Q: Which surface of the target does this minibinder cover?

Target, a Streptomyces DUF2267 domain-containing protein: MRWKELVQQVRVSGQYTTDAEAERILRTVLTVLGTHTSGDVRRELVRLLPVEAAVILARQSPAVRSLTAPEFVEAVAARLGGLTPPAARWGVSSVLGVLADCAGDDLTRRITAALPRGYALLFGRAELAPAAA

Starting binder: DLDEIIDLLVDKLEQEVGGEIFEKNKEEFKKLLKEAIEKYEEEGFSEDKIIAKLLKEFEEFKEKLLQ

This is the structural model for those sequences.
Amino acid sequence: MRWKELVQQVRVSGQYTTDAEAERILRTVLTVLGTHTSGDVRRELVRLLPVEAAVILARQSPAVRSLTAPEFVEAVAARLGGLTPPAARWGVSSVLGVLADCAGDDLTRRITAALPRGYALLFGRAELAPAAA
Amino acid sequence: DLDEIIDLLVDKLEQEVGGEIFEKNKEEFKKLLKEAIEKYEEEGFSEDKIIAKLLKEFEEFKEKLLQ
């Protein structure tokens, strides 16, 4: 898929007025996500995504520690100039939901399995843990 | 760093144009990227700007090969 198509899907999902705003949200979420992906998961994302997104992910150094899902939202909010928590969460979910649709269920599951609990909901997915029944 | 970006763009070119076209053109593409980096560094561009310019070089080179 092409970068402009990815930006457009984020714009539709997040109901953003301009492509420029959707692109800014997308780049910011990819930047923070890139500090939380590594190994096979990162390589698969880099191969799947447009070259612009792949470059953003590839440039990130690993975070010292994993952010919780709320901390991830806060990090994005801070980078975007202090969006309100609901607006930042909306932007994060809009981007991660689009990425989950592009990546498919298997890769999305592996991404969320490498992250602290709670990220599956940001990707628009149910948590996939073994059920007792 | 810029070496990792070069490797990424080379891999993306193969992925997008296919192995046969890629093999015929990969050395020209690598040379293009290295020369562009040297030129942009001499001009004092930031790493972010150099990467943006390399992405444009990538798209132009790919489009030439797919015509």

A: A mostly helical patch, where the target's nonpolar Val46, Val51, Ala54 and Val55 lie among its charged Arg47, Glu52 and Arg59. The binder covers it with helices 1 and 3. All structures and outcomes here are computed predictions, not measurements. Each candidate mutates the working design, the best binder so far, and only improvements carry forward.

Q: Do phenylalanine in place of Leu8, isoleucine in place of Lys12 and glutamine in place of Asp48 improve recognition?

A: No, predicted recognition worsens sharply. Originally, Leu8 rests on target Val46, Ala54 and Val55, Lys12 hydrogen-bonds to the target backbone at Val46, Arg47 and Leu49, and Asp48 pairs with target Arg59. The candidate has no reliable pose, so the blame cannot be divided.

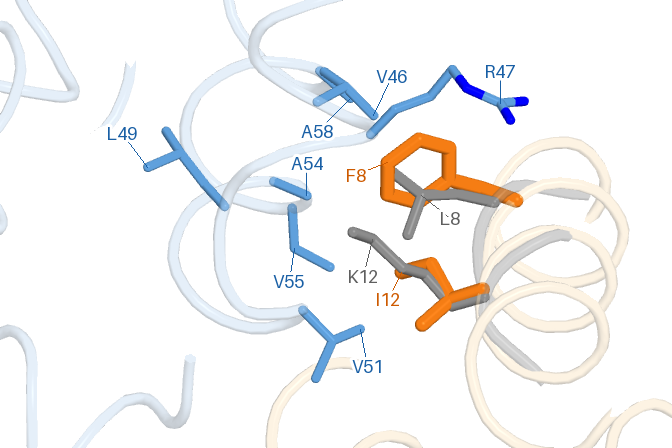
Phenylalanine and isoleucine (orange) in place of Leu8 and Lys12 (gray), overlaid on the earlier pose near target Val46, Val51 and Ala54 (blue). Here and below, any dashes link polar atoms that lie close in one sampled model; a bond that most other predictions lack is treated as absent in the text.

Q: True or false: tryptophan in place of Leu8, leucine in place of Lys12 and tyrosine in place of Asp48 change binding very little.

A: False; predicted binding deteriorates greatly, and placement is again uncertain. Leucine's side chain cannot donate lysine's hydrogen bonds, tyrosine lacks aspartate's charge, and tryptophan may crowd the patch.

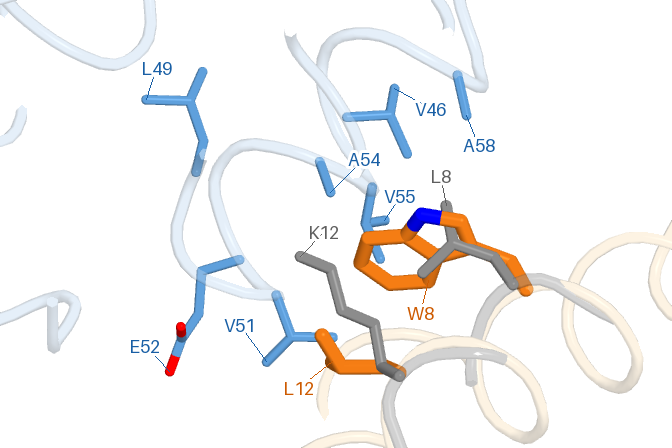
Tryptophan and leucine in place of Leu8 and Lys12, overlaid on the earlier pose near target Val51, Ala54 and Val55.

Q: Are threonine in place of Ile5 and histidine in place of Glu59 neutral?

A: No, they're predicted to be beneficial, and both carry forward. On helix 3, histidine replaces a like-charge encounter with target Glu52 with a hydrogen bond. That plausibly outweighs position 5 losing most of its contact with target Arg59.

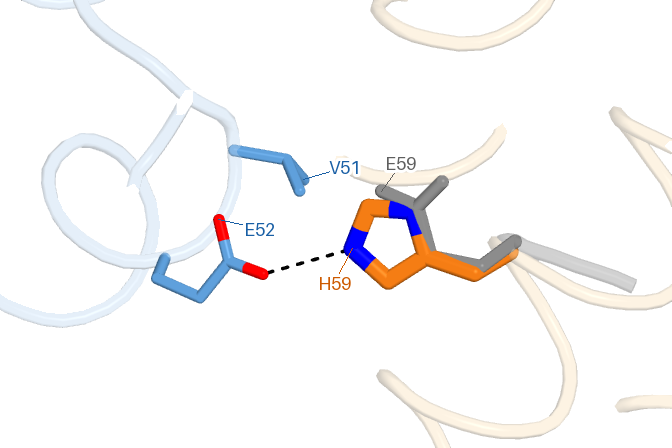
Histidine in place of Glu59, beside target Val51 and Glu52.

Q: Up, down or flat: binding with alanine in place of Lys49 and glutamate in place of His59?

A: Far down, as modelled. Position 49 makes no lasting target contact either way, so the likelier cause is glutamate giving up the hydrogen bond and again repelling target Glu52.

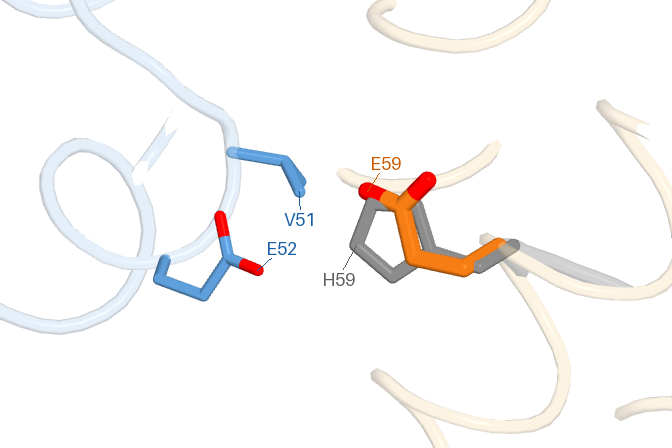
Glutamate in place of His59, beside target Val51 and Glu52.

Q: Does recognition improve with valine in place of Leu8, asparagine in place of Glu16 and aspartate in place of Glu63?

A: Yes, predicted recognition improves, and all three join the working design. Valine keeps contact with target Ala54, while binder Thr5 takes over target Val55. The smaller side chain may let helix 1 settle better, though the other mutations, both out of contact, could contribute.

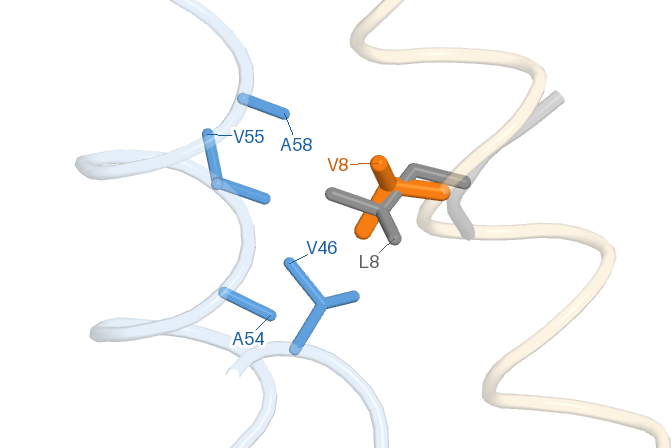
Valine in place of Leu8, near target Ala54 and Val55.

Q: True or false: isoleucine in place of Thr5 and aspartate in place of Glu27 make little difference.

A: True, by prediction, so neither is kept. Isoleucine retains target Val55 and also reaches Arg59, without evident benefit. Position 27, on helix 2, stays off the interface.

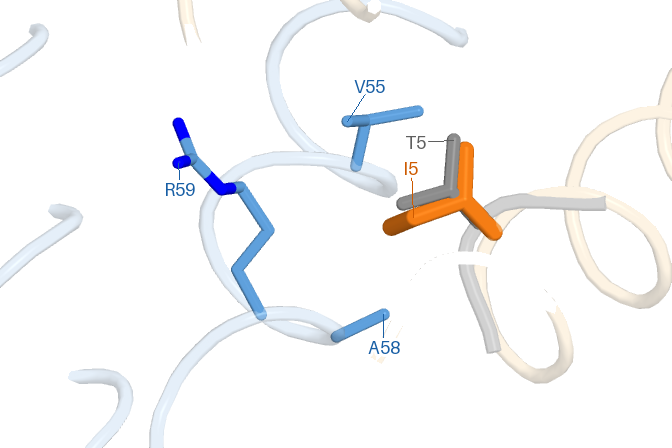
Isoleucine in place of Thr5, near target Val55 and Arg59.

Q: Is it neutral to put arginine in place of Glu4, tyrosine in place of Ile51 and tryptophan in place of Lys62?

A: No, it's predicted to be very detrimental. Arginine hydrogen-bonds to the backbone of target Ala58, which glutamate only grazes, but approaches the target's positive Arg42. That repulsion, or added bulk, may outweigh tyrosine's new contact with target Val55 and tryptophan's packing against target Arg2, where lysine meets a like charge.

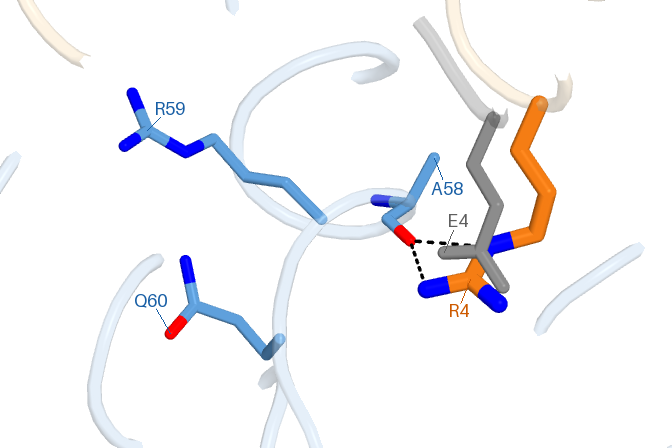
Arginine in place of Glu4, near target Ala58 and Arg59.

Q: Up, down or flat with isoleucine in place of Lys12 and tryptophan in place of Lys62?

A: Steeply down in the prediction, with no dependable pose. Losing Lys12's hydrogen bonds to the target's backbone carbonyls is a likely cause, although tryptophan's effect isn't separated.

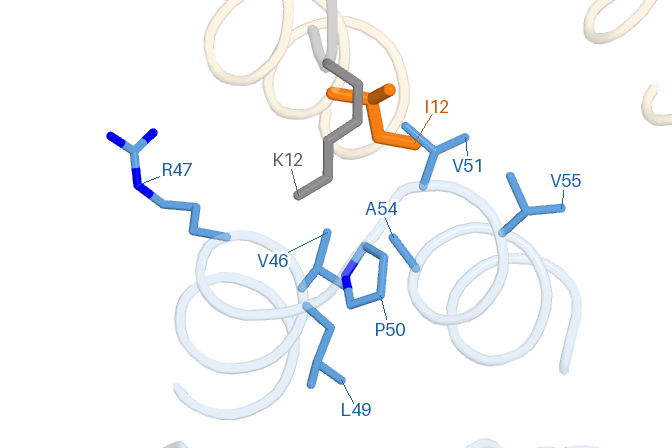
Isoleucine in place of Lys12, near target Val46, Arg47 and Leu49.

Q: Do leucine in place of Glu4, arginine in place of Lys12 and tyrosine in place of Ile51 improve recognition?

A: No, predicted recognition is much worse. Arginine's broad tip may fit lysine's backbone site poorly, and tyrosine may disturb packing at target Arg59, but no trustworthy pose shows the new contacts.

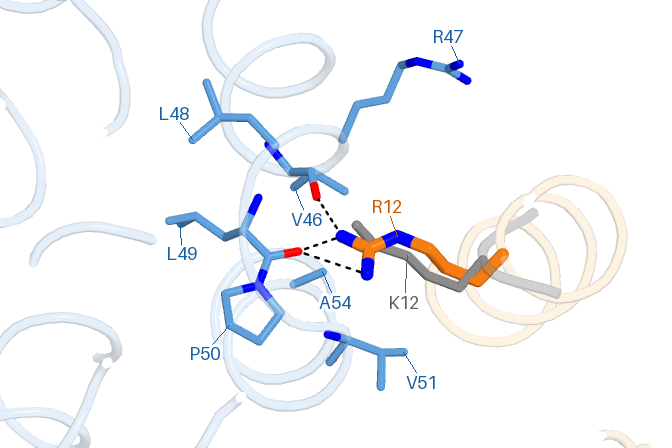
Arginine in place of Lys12, near target Val46, Arg47 and Leu49.

Q: True or false: binding hardly changes with alanine in place of Val8, valine in place of Ile51 and tryptophan in place of Lys62.

A: False; modelled binding deteriorates badly. Alanine only brushes target Ala54 and may be too small. Position 51 still meets target Arg59, and tryptophan finds no stable partner. New packing by binder Leu9 and Lys12 evidently doesn't compensate.

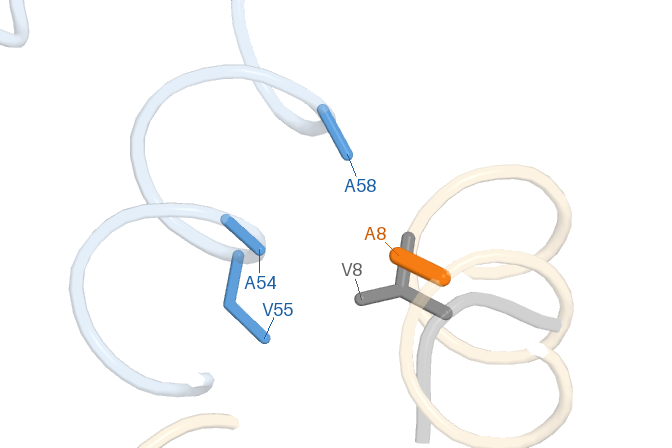
Alanine in place of Val8, near target Ala54 and Ala58.

Q: Are alanine in place of Glu4, isoleucine in place of Thr5 and asparagine in place of His59 neutral?

A: No, they're predicted to be detrimental. Position 4 still only grazes target Ala58, and isoleucine repeats its contacts from the earlier neutral candidate. That points to asparagine, which loses the hydrogen bond to target Glu52.

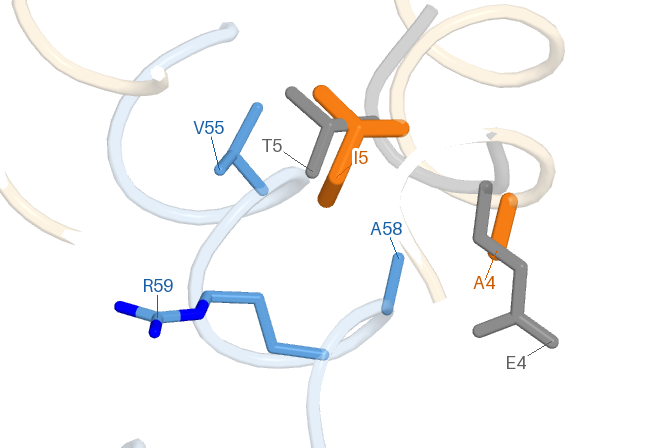
Isoleucine and alanine in place of Thr5 and Glu4, near target Val55, Ala58 and Arg59.

Q: Up, down or flat with aspartate in place of Gln15, proline in place of Glu47 and glutamate in place of Asp63?

A: Predicted binding goes far down. Position 15 loses its packing and backbone hydrogen bond with target Arg47, perhaps because aspartate is shorter and cannot donate. Proline removes a salt bridge to target Arg59 and may distort helix 3. Position 63 remains out of contact.

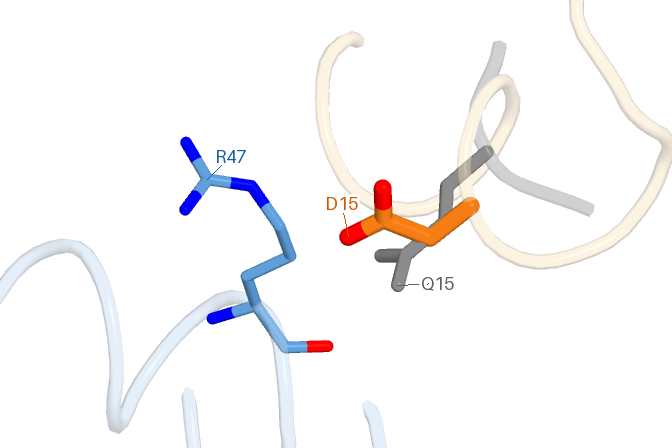
Aspartate in place of Gln15, beside target Arg47.

Q: Is recognition better with arginine in place of Lys12 and threonine in place of Asp48?

A: No, it's predicted to be far worse. Arginine keeps the backbone bonds to target Val46 and Leu49, but both it and binder Gln15 lose those to target Arg47. Threonine drops the salt bridge to target Arg59. A new one between binder Asp11 and target Arg47 appears insufficient.

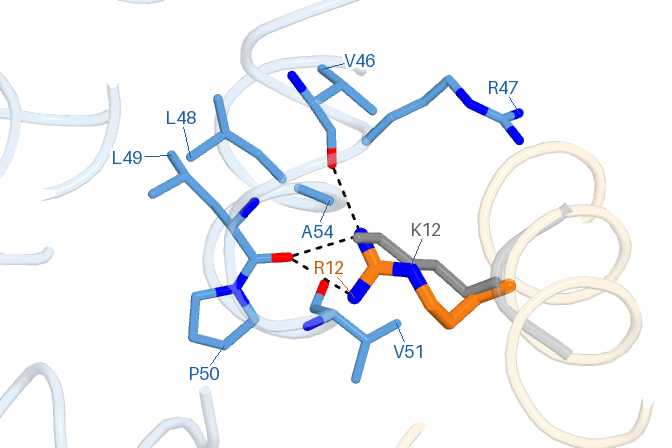
Arginine in place of Lys12, near target Val46, Arg47 and Leu49.

Q: True or false: arginine in place of Glu47 and tryptophan in place of Ile51 barely affect binding.

A: False; predicted binding deteriorates. Tryptophan and binder Leu9 gain contact with target Val55, but reversing the charge at position 47 breaks its salt bridge to target Arg59, which may matter more.

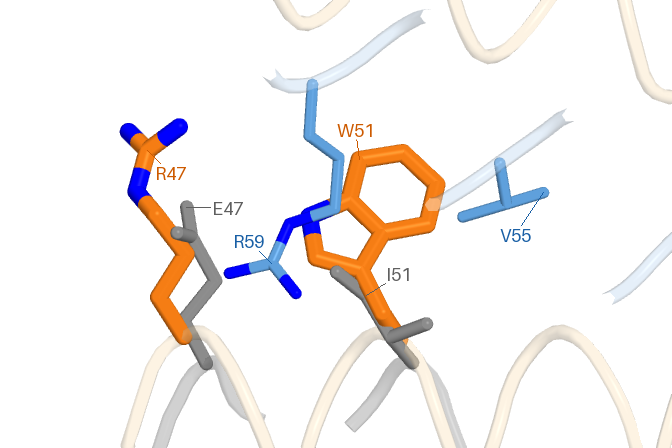
Tryptophan and arginine in place of Ile51 and Glu47, near target Val55 and Arg59.

Q: Are isoleucine in place of Glu4, asparagine in place of Asp7 and lysine in place of Glu38 neutral?

A: No, they're predicted to be beneficial, and all are kept. Isoleucine settles against target Ala58, whose methyl group suits a nonpolar partner better than a glancing glutamate. The other two make no lasting contact, though the binder's reduced negative charge could also help.

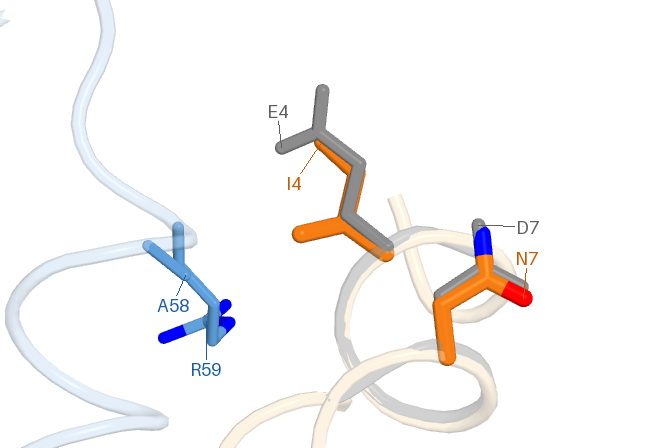
Isoleucine and asparagine in place of Glu4 and Asp7, near target Ala58 and Arg59.

Q: Up, down or flat with tyrosine in place of Thr5, methionine in place of Leu9 and glutamate in place of Lys62?

A: Down, as computed. Tyrosine keeps target Val55 and adds packing and a hydrogen bond with target Arg59, position 9 still skims the surface, and position 62 stays clear. These contacts don't explain the decline.

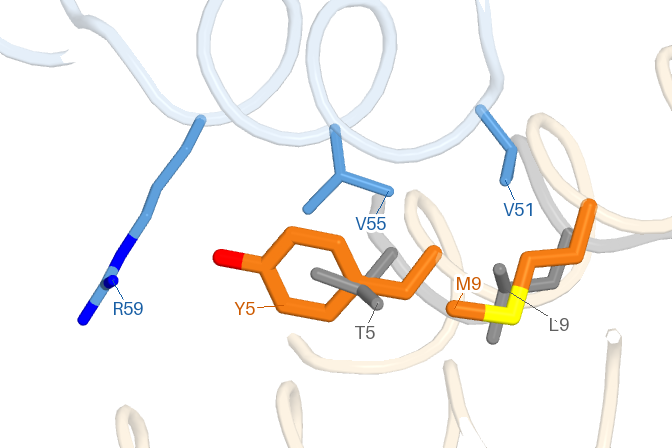
Tyrosine and methionine in place of Thr5 and Leu9, near target Val51, Val55 and Arg59.

Q: Which design is best overall?

A: The working design carrying Ile4, Thr5, Asn7, Val8, Asn16, Lys38, His59 and Asp63, which is predicted to bind far better than the start, with a confidently modelled interface.

Its sequence: DLDITINVLVDKLEQNVGGEIFEKNKEEFKKLLKEAIKKYEEEGFSEDKIIAKLLKEFHEFKDKLLQ

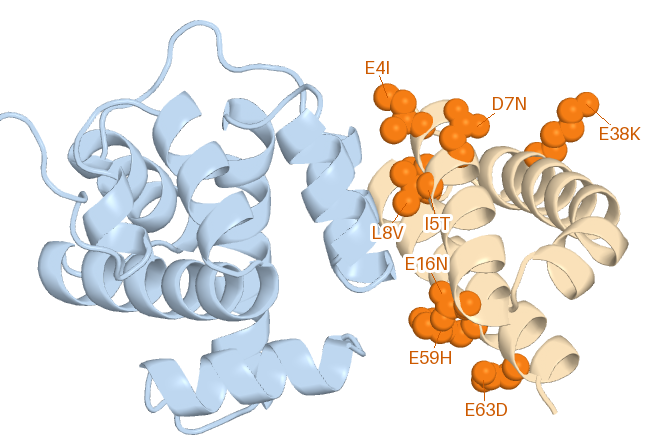
The final complex, with the target pale blue, the binder pale orange and changed side chains as orange spheres.

Q: What does this target want from a binder?

A: On helix 1, the predictions favor moderately sized side chains, Ile4, Thr5 and Val8, over the target's Ala54, Val55 and Ala58, with Lys12 and Gln15 donating hydrogen bonds to its backbone. On helix 3, they favor acidic Glu47 and aliphatic Ile51 at target Arg59, nonpolar Leu55 and Phe58 on target Val51, and His59 bonding to target Glu52.

They disfavor replacing binder Lys12, even with arginine, putting glutamate at 59, removing the acids at 47 or 48, and using aromatics at 8 or 51 or alanine at 8. Because the mutations come in groups, these preferences are inferences, but extra contact repeatedly fails to make up for lost hydrogen bonds and salt bridges.